Shaping a minibinder against a bacterial DUF1540 protein

The target was a bacterial DUF1540 domain-containing protein: MTQLPVISTCSVEGCSYNHDHDCHAGAITVTGDHSACGTYIHTDSPAGNDTTAQVGACHRADCVHNESLECHAESIEIGAGDDPADCLTYAASA

The starting design was a minibinder of 65 residues: LSEEEISDEFVKLVRKRAKIFGVTKPVSDKEIRRQAYEVHRQYPQLSPHAKAVNTANEIKLIANQ

The predicted pose of the binder on its target:
């Protein structure tokens, strides 16, 4: 059975799910015109669990890794881009 | 697909994923089926595994409210 990609690193330290550059949100959704992490939140306290998050869905249908809104990359990286938290692994298909 | 058409096997998979995501509060089979239906409606093309992951994530969000 196909395993969903994990967040290999997240450099968005302002996100409450970011624990030492690891995402603990369970599953994230990538969305928006700049492939943003739609799960990003900022609170005064840590959130999430002890497991590394996976990509649950990706709305960027034009990404080379996207098949039917499911990401098939080996893993992805999240970091600051045009949005506070963007998927840095996004690659437009030709 | 109705809430009743969500298989018991799928519900079991969702519970396994939810436990991995740290959900400790009891969640009814009815609530799991309801969330699974909504995930299927939003993402009919996702694989069963991906649907279970997304459903479990919704259950986690509800439980943490």
């Amino acid at each position: 059975m196909t395993q969903l990609p994990v967040i290999s690193t997240c450099s968005v330290e302002g996100c409450s799910y970011n624990h030492d550059h690891d995402c603990h949100a369970g599953a994230i959704t990538v969305t928006g015109d700049h492939s943003a992490c739609g799960t990003y939140i900022h609170t005064d306290s840590p959130a999430g669990n002890d497991t590394t998050a996976q990509v649950g869905a990706c709305h960027r249908a034009d990404c080379v890794h996207n098949e039917s809104l499911e990401c098939h990359a080996e893993s992805i990286e999240i970091g600051a881009g045009d949005d506070p938290a963007d998927c840095l692994t996004y690659a437009a298909s030709a | 697909l109705s809430e009743e058409e969500i298989s018991d096997e799928f519900v079991k998979l969702v519970r396994k994923r939810a436990k991995i995501f740290g959900v400790t509060k009891p969640v009814s089979d009815k609530e799991i089926r309801r969330q699974a239906y909504e995930v299927h409606r939003q993402y009919p093309q996702l694989s069963p595994h991906a649907k279970a992951v997304n459903t479990a994530n919704e259950i986690k969000l509800i439980a943490n409210q």

The site lay in the target's loops. The binder's first helix met target Gly26, Asn49 and Gln54, while a binder loop lay against Ala57, His59 and Ser68 through Glu70. The binder's third helix covered target Leu4 and offered hydrogen bonds to the backbone of Ala25, Ala27 and Gly56.

Every structure and outcome described here was computed, and none comes from a binding experiment. Each variant was made from the baseline, meaning the best design up to that point, and compared with it. Mutations always refer to binder residues.

The first variant was Gln45→Thr, in the binder loop, where glutamine had rested against target Ser68 and Leu69. Predicted binding was essentially unchanged, and the starting design remained the baseline. Threonine gave up that packing and formed a hydrogen bond to the backbone of Ser68, apparently an even trade.

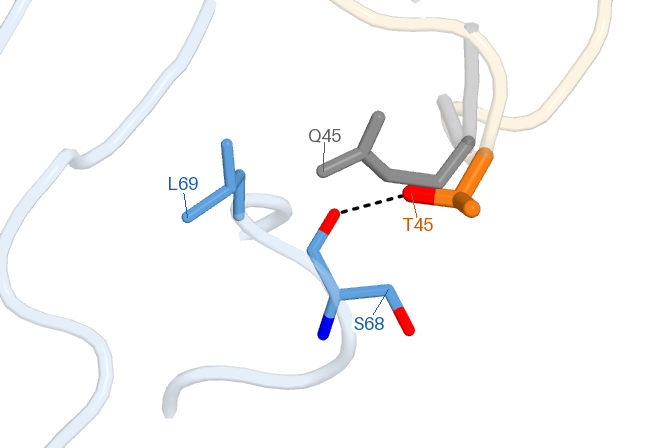
Gln45→Thr beside target Ser68 and Leu69, with the old side chain in gray, the new one in orange and target residues in blue. These views use one predicted model apiece and draw its polar contacts as dashes; only those that persist from model to model count as bonds in the text.

Next came Arg17→Gln/Ile20→Tyr/Gln45→Leu. In the first helix, Arg17 had hydrogen-bonded to target Gln54 and Ile20 had only grazed Thr51, while Gln45 again started against Ser68 and Leu69. Predicted binding was stronger, and all three mutations entered the baseline. Tyr20 now lay against Thr51, whereas Gln17 and Leu45 kept only faint contact with Gln54 and Ser68. The longer reach of the aromatic ring is a plausible source of the gain, though the three effects cannot be separated.

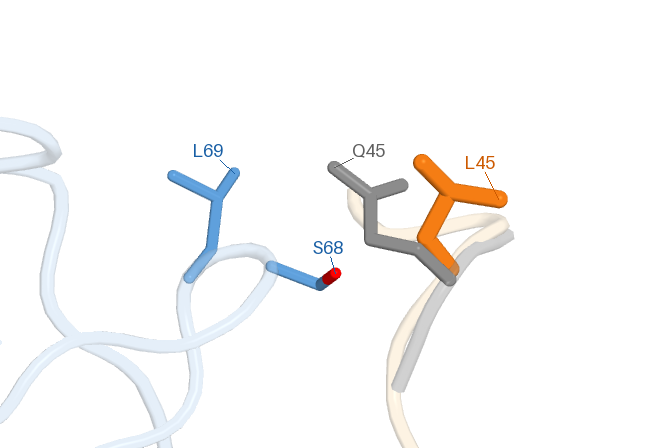
Gln45→Leu with target Ser68 and Leu69.

Leu46→Pro/Asn54→His altered a loop leucine that lay against target Glu70 and a third-helix asparagine that sat on Gly56 and hydrogen-bonded to its backbone. The pair was computed to be strongly unfavorable and was discarded. No reliable bound arrangement emerged, so there were no new contacts to inspect. Proline restricts a loop's backbone, and histidine is bulkier than asparagine, so either could have spoiled the fit.

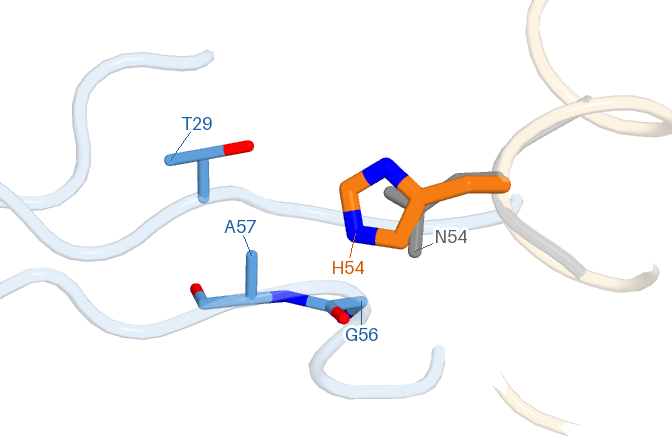
Asn54→His, overlaid on the earlier design's pose, with target Thr29, Gly56 and Ala57.

Asn54→Gln/Lys60→Ile changed two third-helix residues that bonded to the target backbone, at Gly56 and Ala25 respectively. Predicted binding fell sharply, and the baseline stood. The binder again could not be placed with confidence. Glutamine keeps asparagine's amide but adds a carbon, which may push the group past its partner. Isoleucine, branched close to the backbone, could also have contributed.

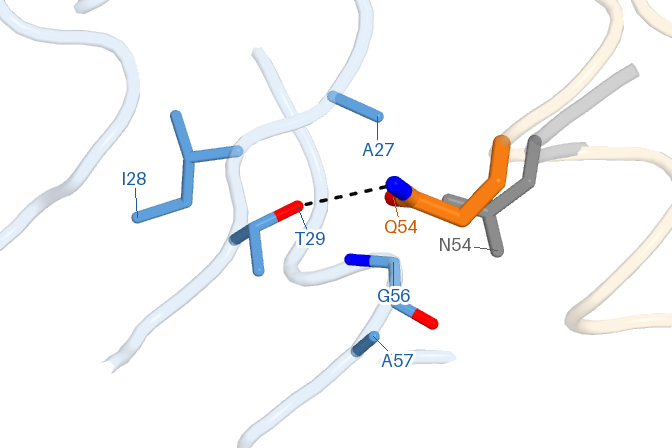
Asn54→Gln with target Ala27, Ile28, Thr29, Gly56 and Ala57.

In Lys16→Tyr/Leu46→Ser/His49→Ser, the first-helix lysine had no lasting contact with the target, and Leu46 lay on Glu70. His49, in the third helix, touched target Met1 and Leu4 and bonded to the backbone of Thr2. This variant had much weaker predicted binding and was dropped. Its position on the target was uncertain. Shrinking two contacting side chains to serine may have removed too much surface, although a role for Tyr16 cannot be excluded.

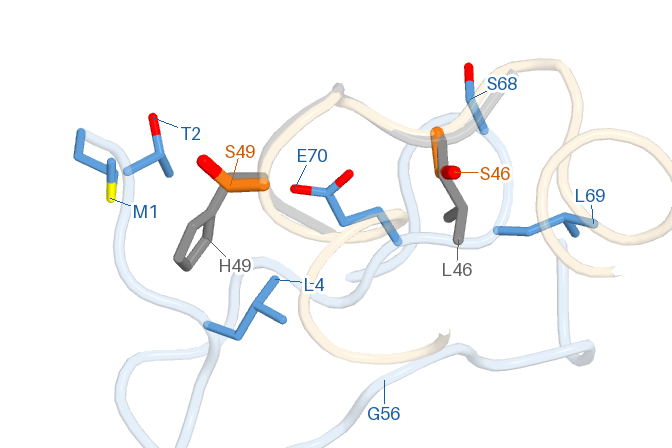
His49→Ser and Leu46→Ser, overlaid on the earlier design's pose, with target Met1, Thr2, Leu4, Gly56 and Ser68 through Glu70.

Asn57→Phe replaced a third-helix residue that nestled against target Ala27 and hydrogen-bonded to its backbone. On its own, this mutation was computed to be highly unfavorable, and it was not kept. The model found no dependable placement for the binder. A phenyl ring cannot replace the amide's hydrogen bond and needs more room, so this spot probably calls for a compact polar group.

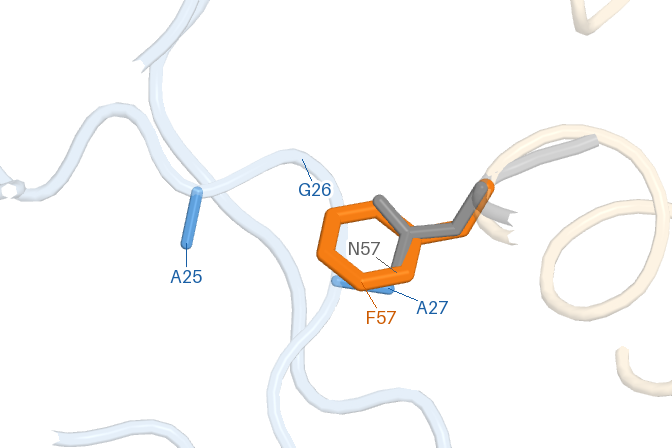
Asn57→Phe, overlaid on the earlier design's pose, with target Ala25, Gly26 and Ala27.

Lys60→Leu, about a turn farther along the helix, replaced the lysine that bonded to the backbone of target Ala25. Predicted binding strengthened, and Leu60 joined the baseline. The leucine merely brushed Gly26 and Asn49, so the contacts do not explain the gain. A flexible, charged side chain may have cost more to hold in place than its bond returned. The result also made Asn54→Gln the likelier culprit in the earlier pair, though isoleucine and leucine need not behave alike.

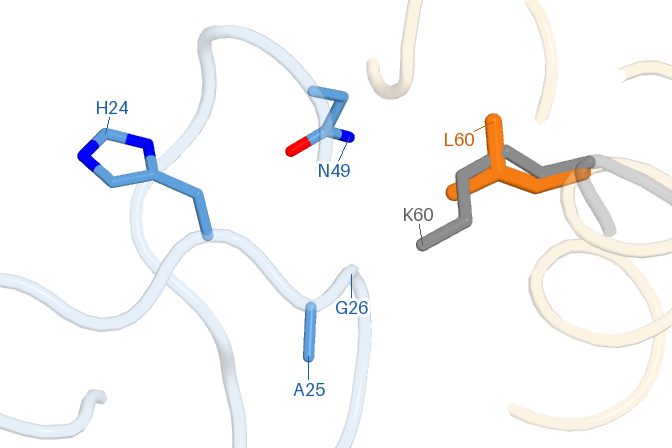
Lys60→Leu with target His24, Ala25, Gly26 and Asn49.

The following variant was Tyr43→Phe/Leu46→Gln/Val53→Ile. Tyr43, in the loop, lay against target Ala57, His59 and Leu69 and hydrogen-bonded to His59. Leu46 touched Glu70, and Val53 in the third helix covered Leu4. Predicted binding was weaker, so none of the three was adopted. Phe43 kept the packing but, lacking a hydroxyl, lost the bond to His59. Gln46 stayed on Glu70 and added bonds to the backbone of Gly56 and Leu69, while Ile53 still covered Leu4. The missing hydroxyl or the polar residue at 46 could account for the loss, and the extra hydrogen bonds did not prevent it.

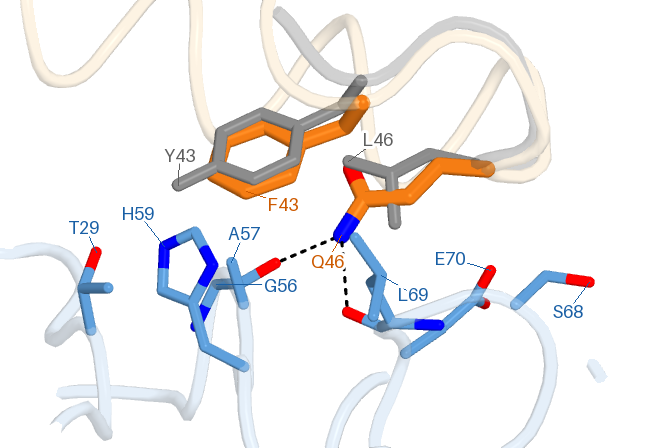
Tyr43→Phe and Leu46→Gln with target Thr29, Gly56, Ala57, His59 and Ser68 through Glu70.

Gln17→Ser/Asn54→His combined a mutation at a residue that only skimmed target Gln54 with another at the asparagine bonded to Gly56. The computed effect was severely unfavorable, leaving the baseline as it was. No trustworthy complex was obtained. Binder Asn54 had never been changed alone, but every variant replacing it had lost its defined placement. Glycine leaves the target backbone exposed, and asparagine may have just the length to meet it.

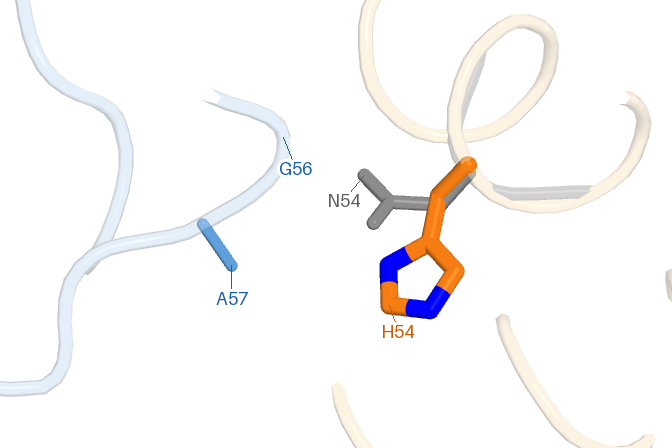
Asn54→His, overlaid on the earlier design's pose, with target Gly56 and Ala57.

Leu61→Arg changed a residue near the end of the third helix that made only glancing contact with target Tyr17. This was computed to be favorable and became part of the baseline. Arg61 hydrogen-bonded to the backbone of Ala25 and Ala27. Its long side chain ends in a group rich in hydrogen-bond donors, which probably suits the exposed carbonyl oxygens of this loop. It also restored a link to Ala25, absent since Lys60 was replaced.

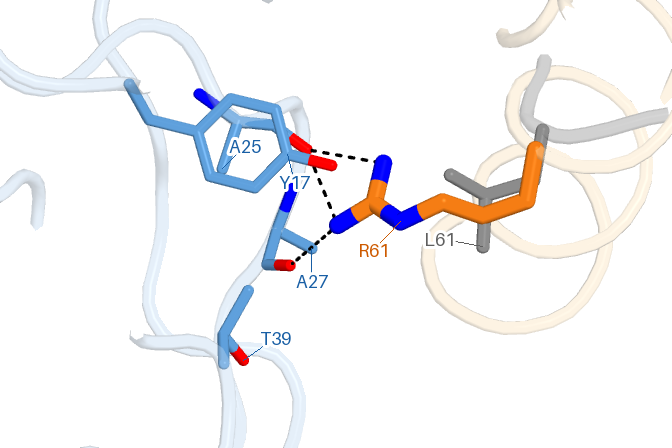
Leu61→Arg with target Tyr17, Ala25, Ala27 and Thr39.

In Leu45→His/Asn57→Leu, the loop leucine had been just within reach of target Ser68, and the asparagine was bonded to the backbone of Ala27. Predicted binding was far weaker, and the pair was set aside. His45 touched Ser68 as lightly as before. Leu57 still lay on Ala27 but made no hydrogen bond. Since leucine is close to asparagine in size, this result and the earlier phenylalanine suggest that the polar bond matters, although His45 may share the blame.

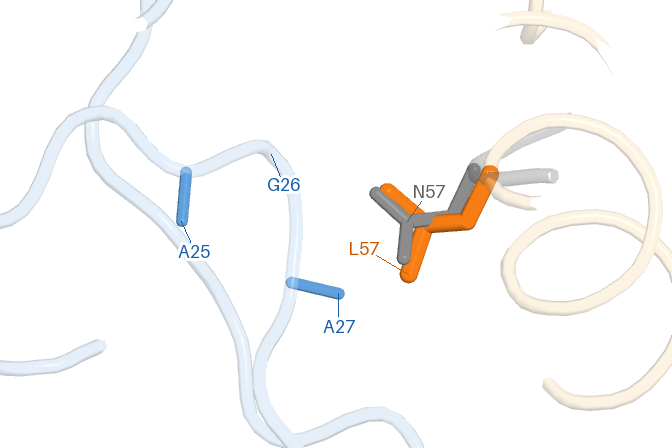
Asn57→Leu with target Ala25, Gly26 and Ala27.

Phe21→Tyr/His49→Asp/Arg61→Ser touched both contacting helices. Phe21 lay on target Gly26 and used its own backbone to bond to Asn49. His49 was by now bonded to the backbone of Gln3, and Arg61 to that of Ala25 and Ala27. The combination was computed to be unfavorable and was not carried forward. Tyr21 preserved the old contacts and added a bond to the Gly26 backbone, and binder Asn57 also came to rest against Gly26. Neither Asp49 nor Ser61, however, kept a steady hold on the target. Losing the arginine, already helpful on its own, is the simplest explanation.

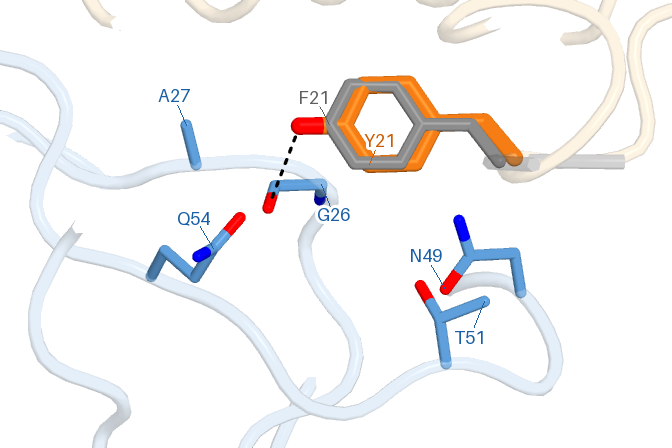
Phe21→Tyr with target Gly26, Ala27, Asn49, Thr51 and Gln54.

Ser47→Asn altered a loop residue that hydrogen-bonded to target Glu70 through both its backbone and its side chain. Predicted binding weakened greatly, and serine was retained. Asn47 still bonded to Glu70, but the bond from the binder's backbone was gone. A short hydroxyl side chain probably lets the glutamate come close enough to meet the backbone too, whereas the larger amide holds it away.

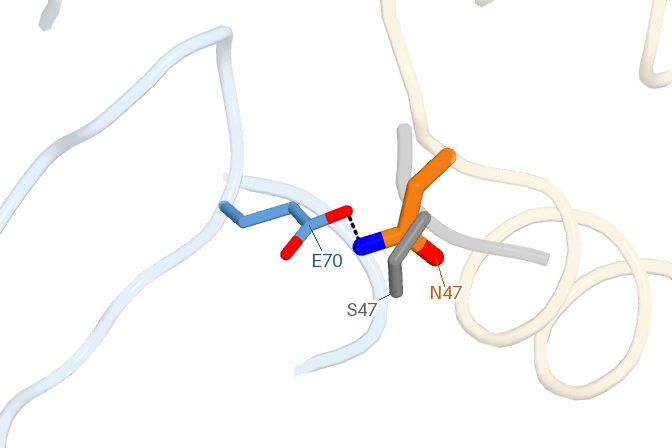
Ser47→Asn with target Glu70.

His49→Ile/Val53→Ile changed third-helix residues facing the start of the target chain, where histidine bonded to the backbone of Gln3 and valine covered Leu4. Stronger binding was predicted, and both isoleucines passed into the baseline. Ile49 had no persistent target contact, while Ile53 remained on Leu4. The extra carbon at 53 may fit that nonpolar side chain more snugly, but the contacts do not settle the cause. Ile53 had also appeared in a losing combination and was never tested alone.

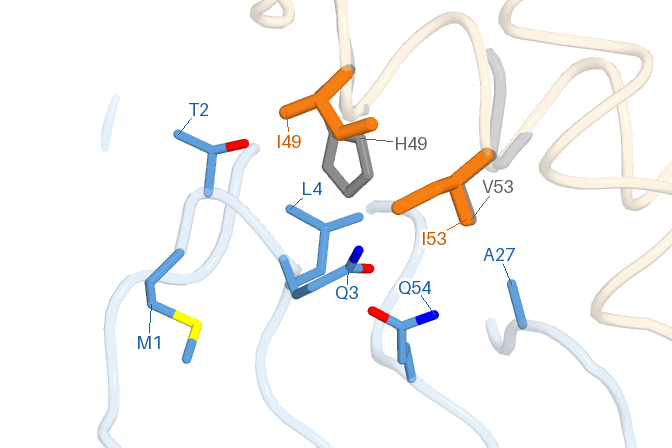
Val53→Ile and His49→Ile with target Met1 through Leu4, Ala27 and Gln54.

Leu46→Phe enlarged the loop residue lying against target Glu70. The mutation was computed to be very unfavorable, and leucine stayed. Phe46 reached Ala57 and Leu69 as well as Glu70, and binder Gln17 gained a bond to target Gln54, but binder Tyr43 lost its packing against His59. The ring may have crowded its neighbor, so that touching more of the target came at the expense of a better fit.

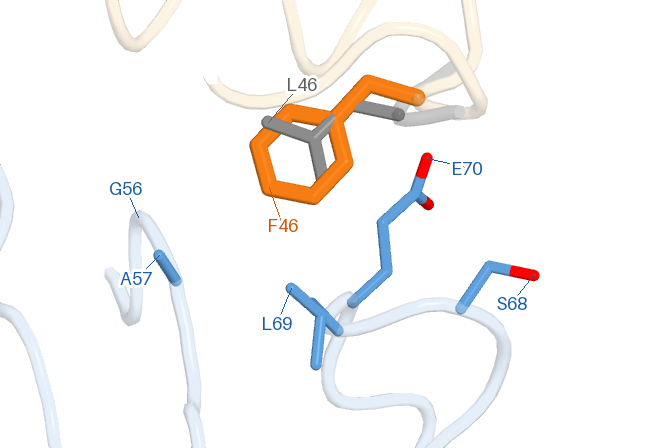
Leu46→Phe with target Gly56, Ala57 and Ser68 through Glu70.

Phe21→Leu replaced the first-helix ring that lay on target Gly26 and whose backbone bonded to Asn49. A large drop in predicted binding followed, and the baseline was kept. Leu21 preserved the backbone bond but no longer covered Gly26, and a new contact between binder Ile49 and target Met1 did not compensate. A flat ring probably suits the open surface over a glycine, which agrees with tyrosine having kept that contact.

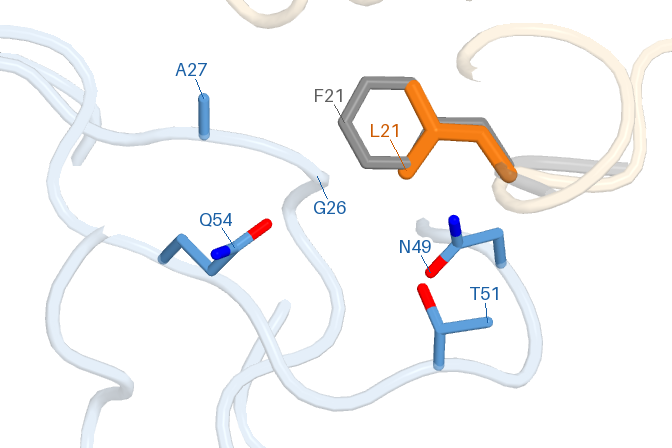
Phe21→Leu with target Gly26, Ala27, Asn49, Thr51 and Gln54.

The best design overall carried Arg17→Gln/Ile20→Tyr/Gln45→Leu/His49→Ile/Val53→Ile/Lys60→Leu/Leu61→Arg. Its predicted binding was far stronger than that of the starting design, and its interface was modelled with confidence.

Its sequence was: LSEEEISDEFVKLVRKQAKYFGVTKPVSDKEIRRQAYEVHRQYPLLSPIAKAINTANEILRIANQ

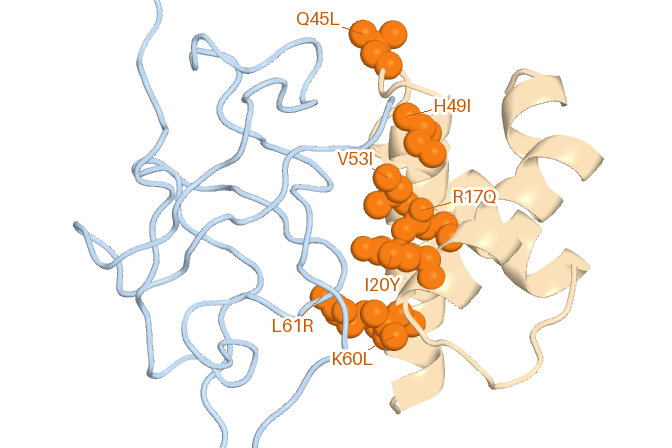
The whole final complex, with the target in pale blue, the binder in pale orange and side chains that differ from the start as orange spheres.

Against this target, the predictions favor polar side chains of the right length to meet exposed loop backbone: binder Asn54 at target Gly56, Asn57 at Ala27, and Arg61 at Ala25 and Ala27. They also favor a small Ser47 that lets both side chain and backbone engage target Glu70. Around these bonds, the preferred packing comes from an aromatic ring at binder position 21 over target Gly26, a medium-sized Leu46 against Glu70, and Ala50 with a branched nonpolar residue at 53 over Leu4. Binder Tyr20 on target Thr51 and Tyr43 on His59 complete the interface, though their support comes only from combined mutations.

The computed results argue against nonpolar residues at binder position 57, larger ones at 46, 47 or probably 54, and loss of the ring at 21. Positions 17, 45, 49 and 60 appear more flexible, since each gave up a target contact in a variant with stronger predicted binding.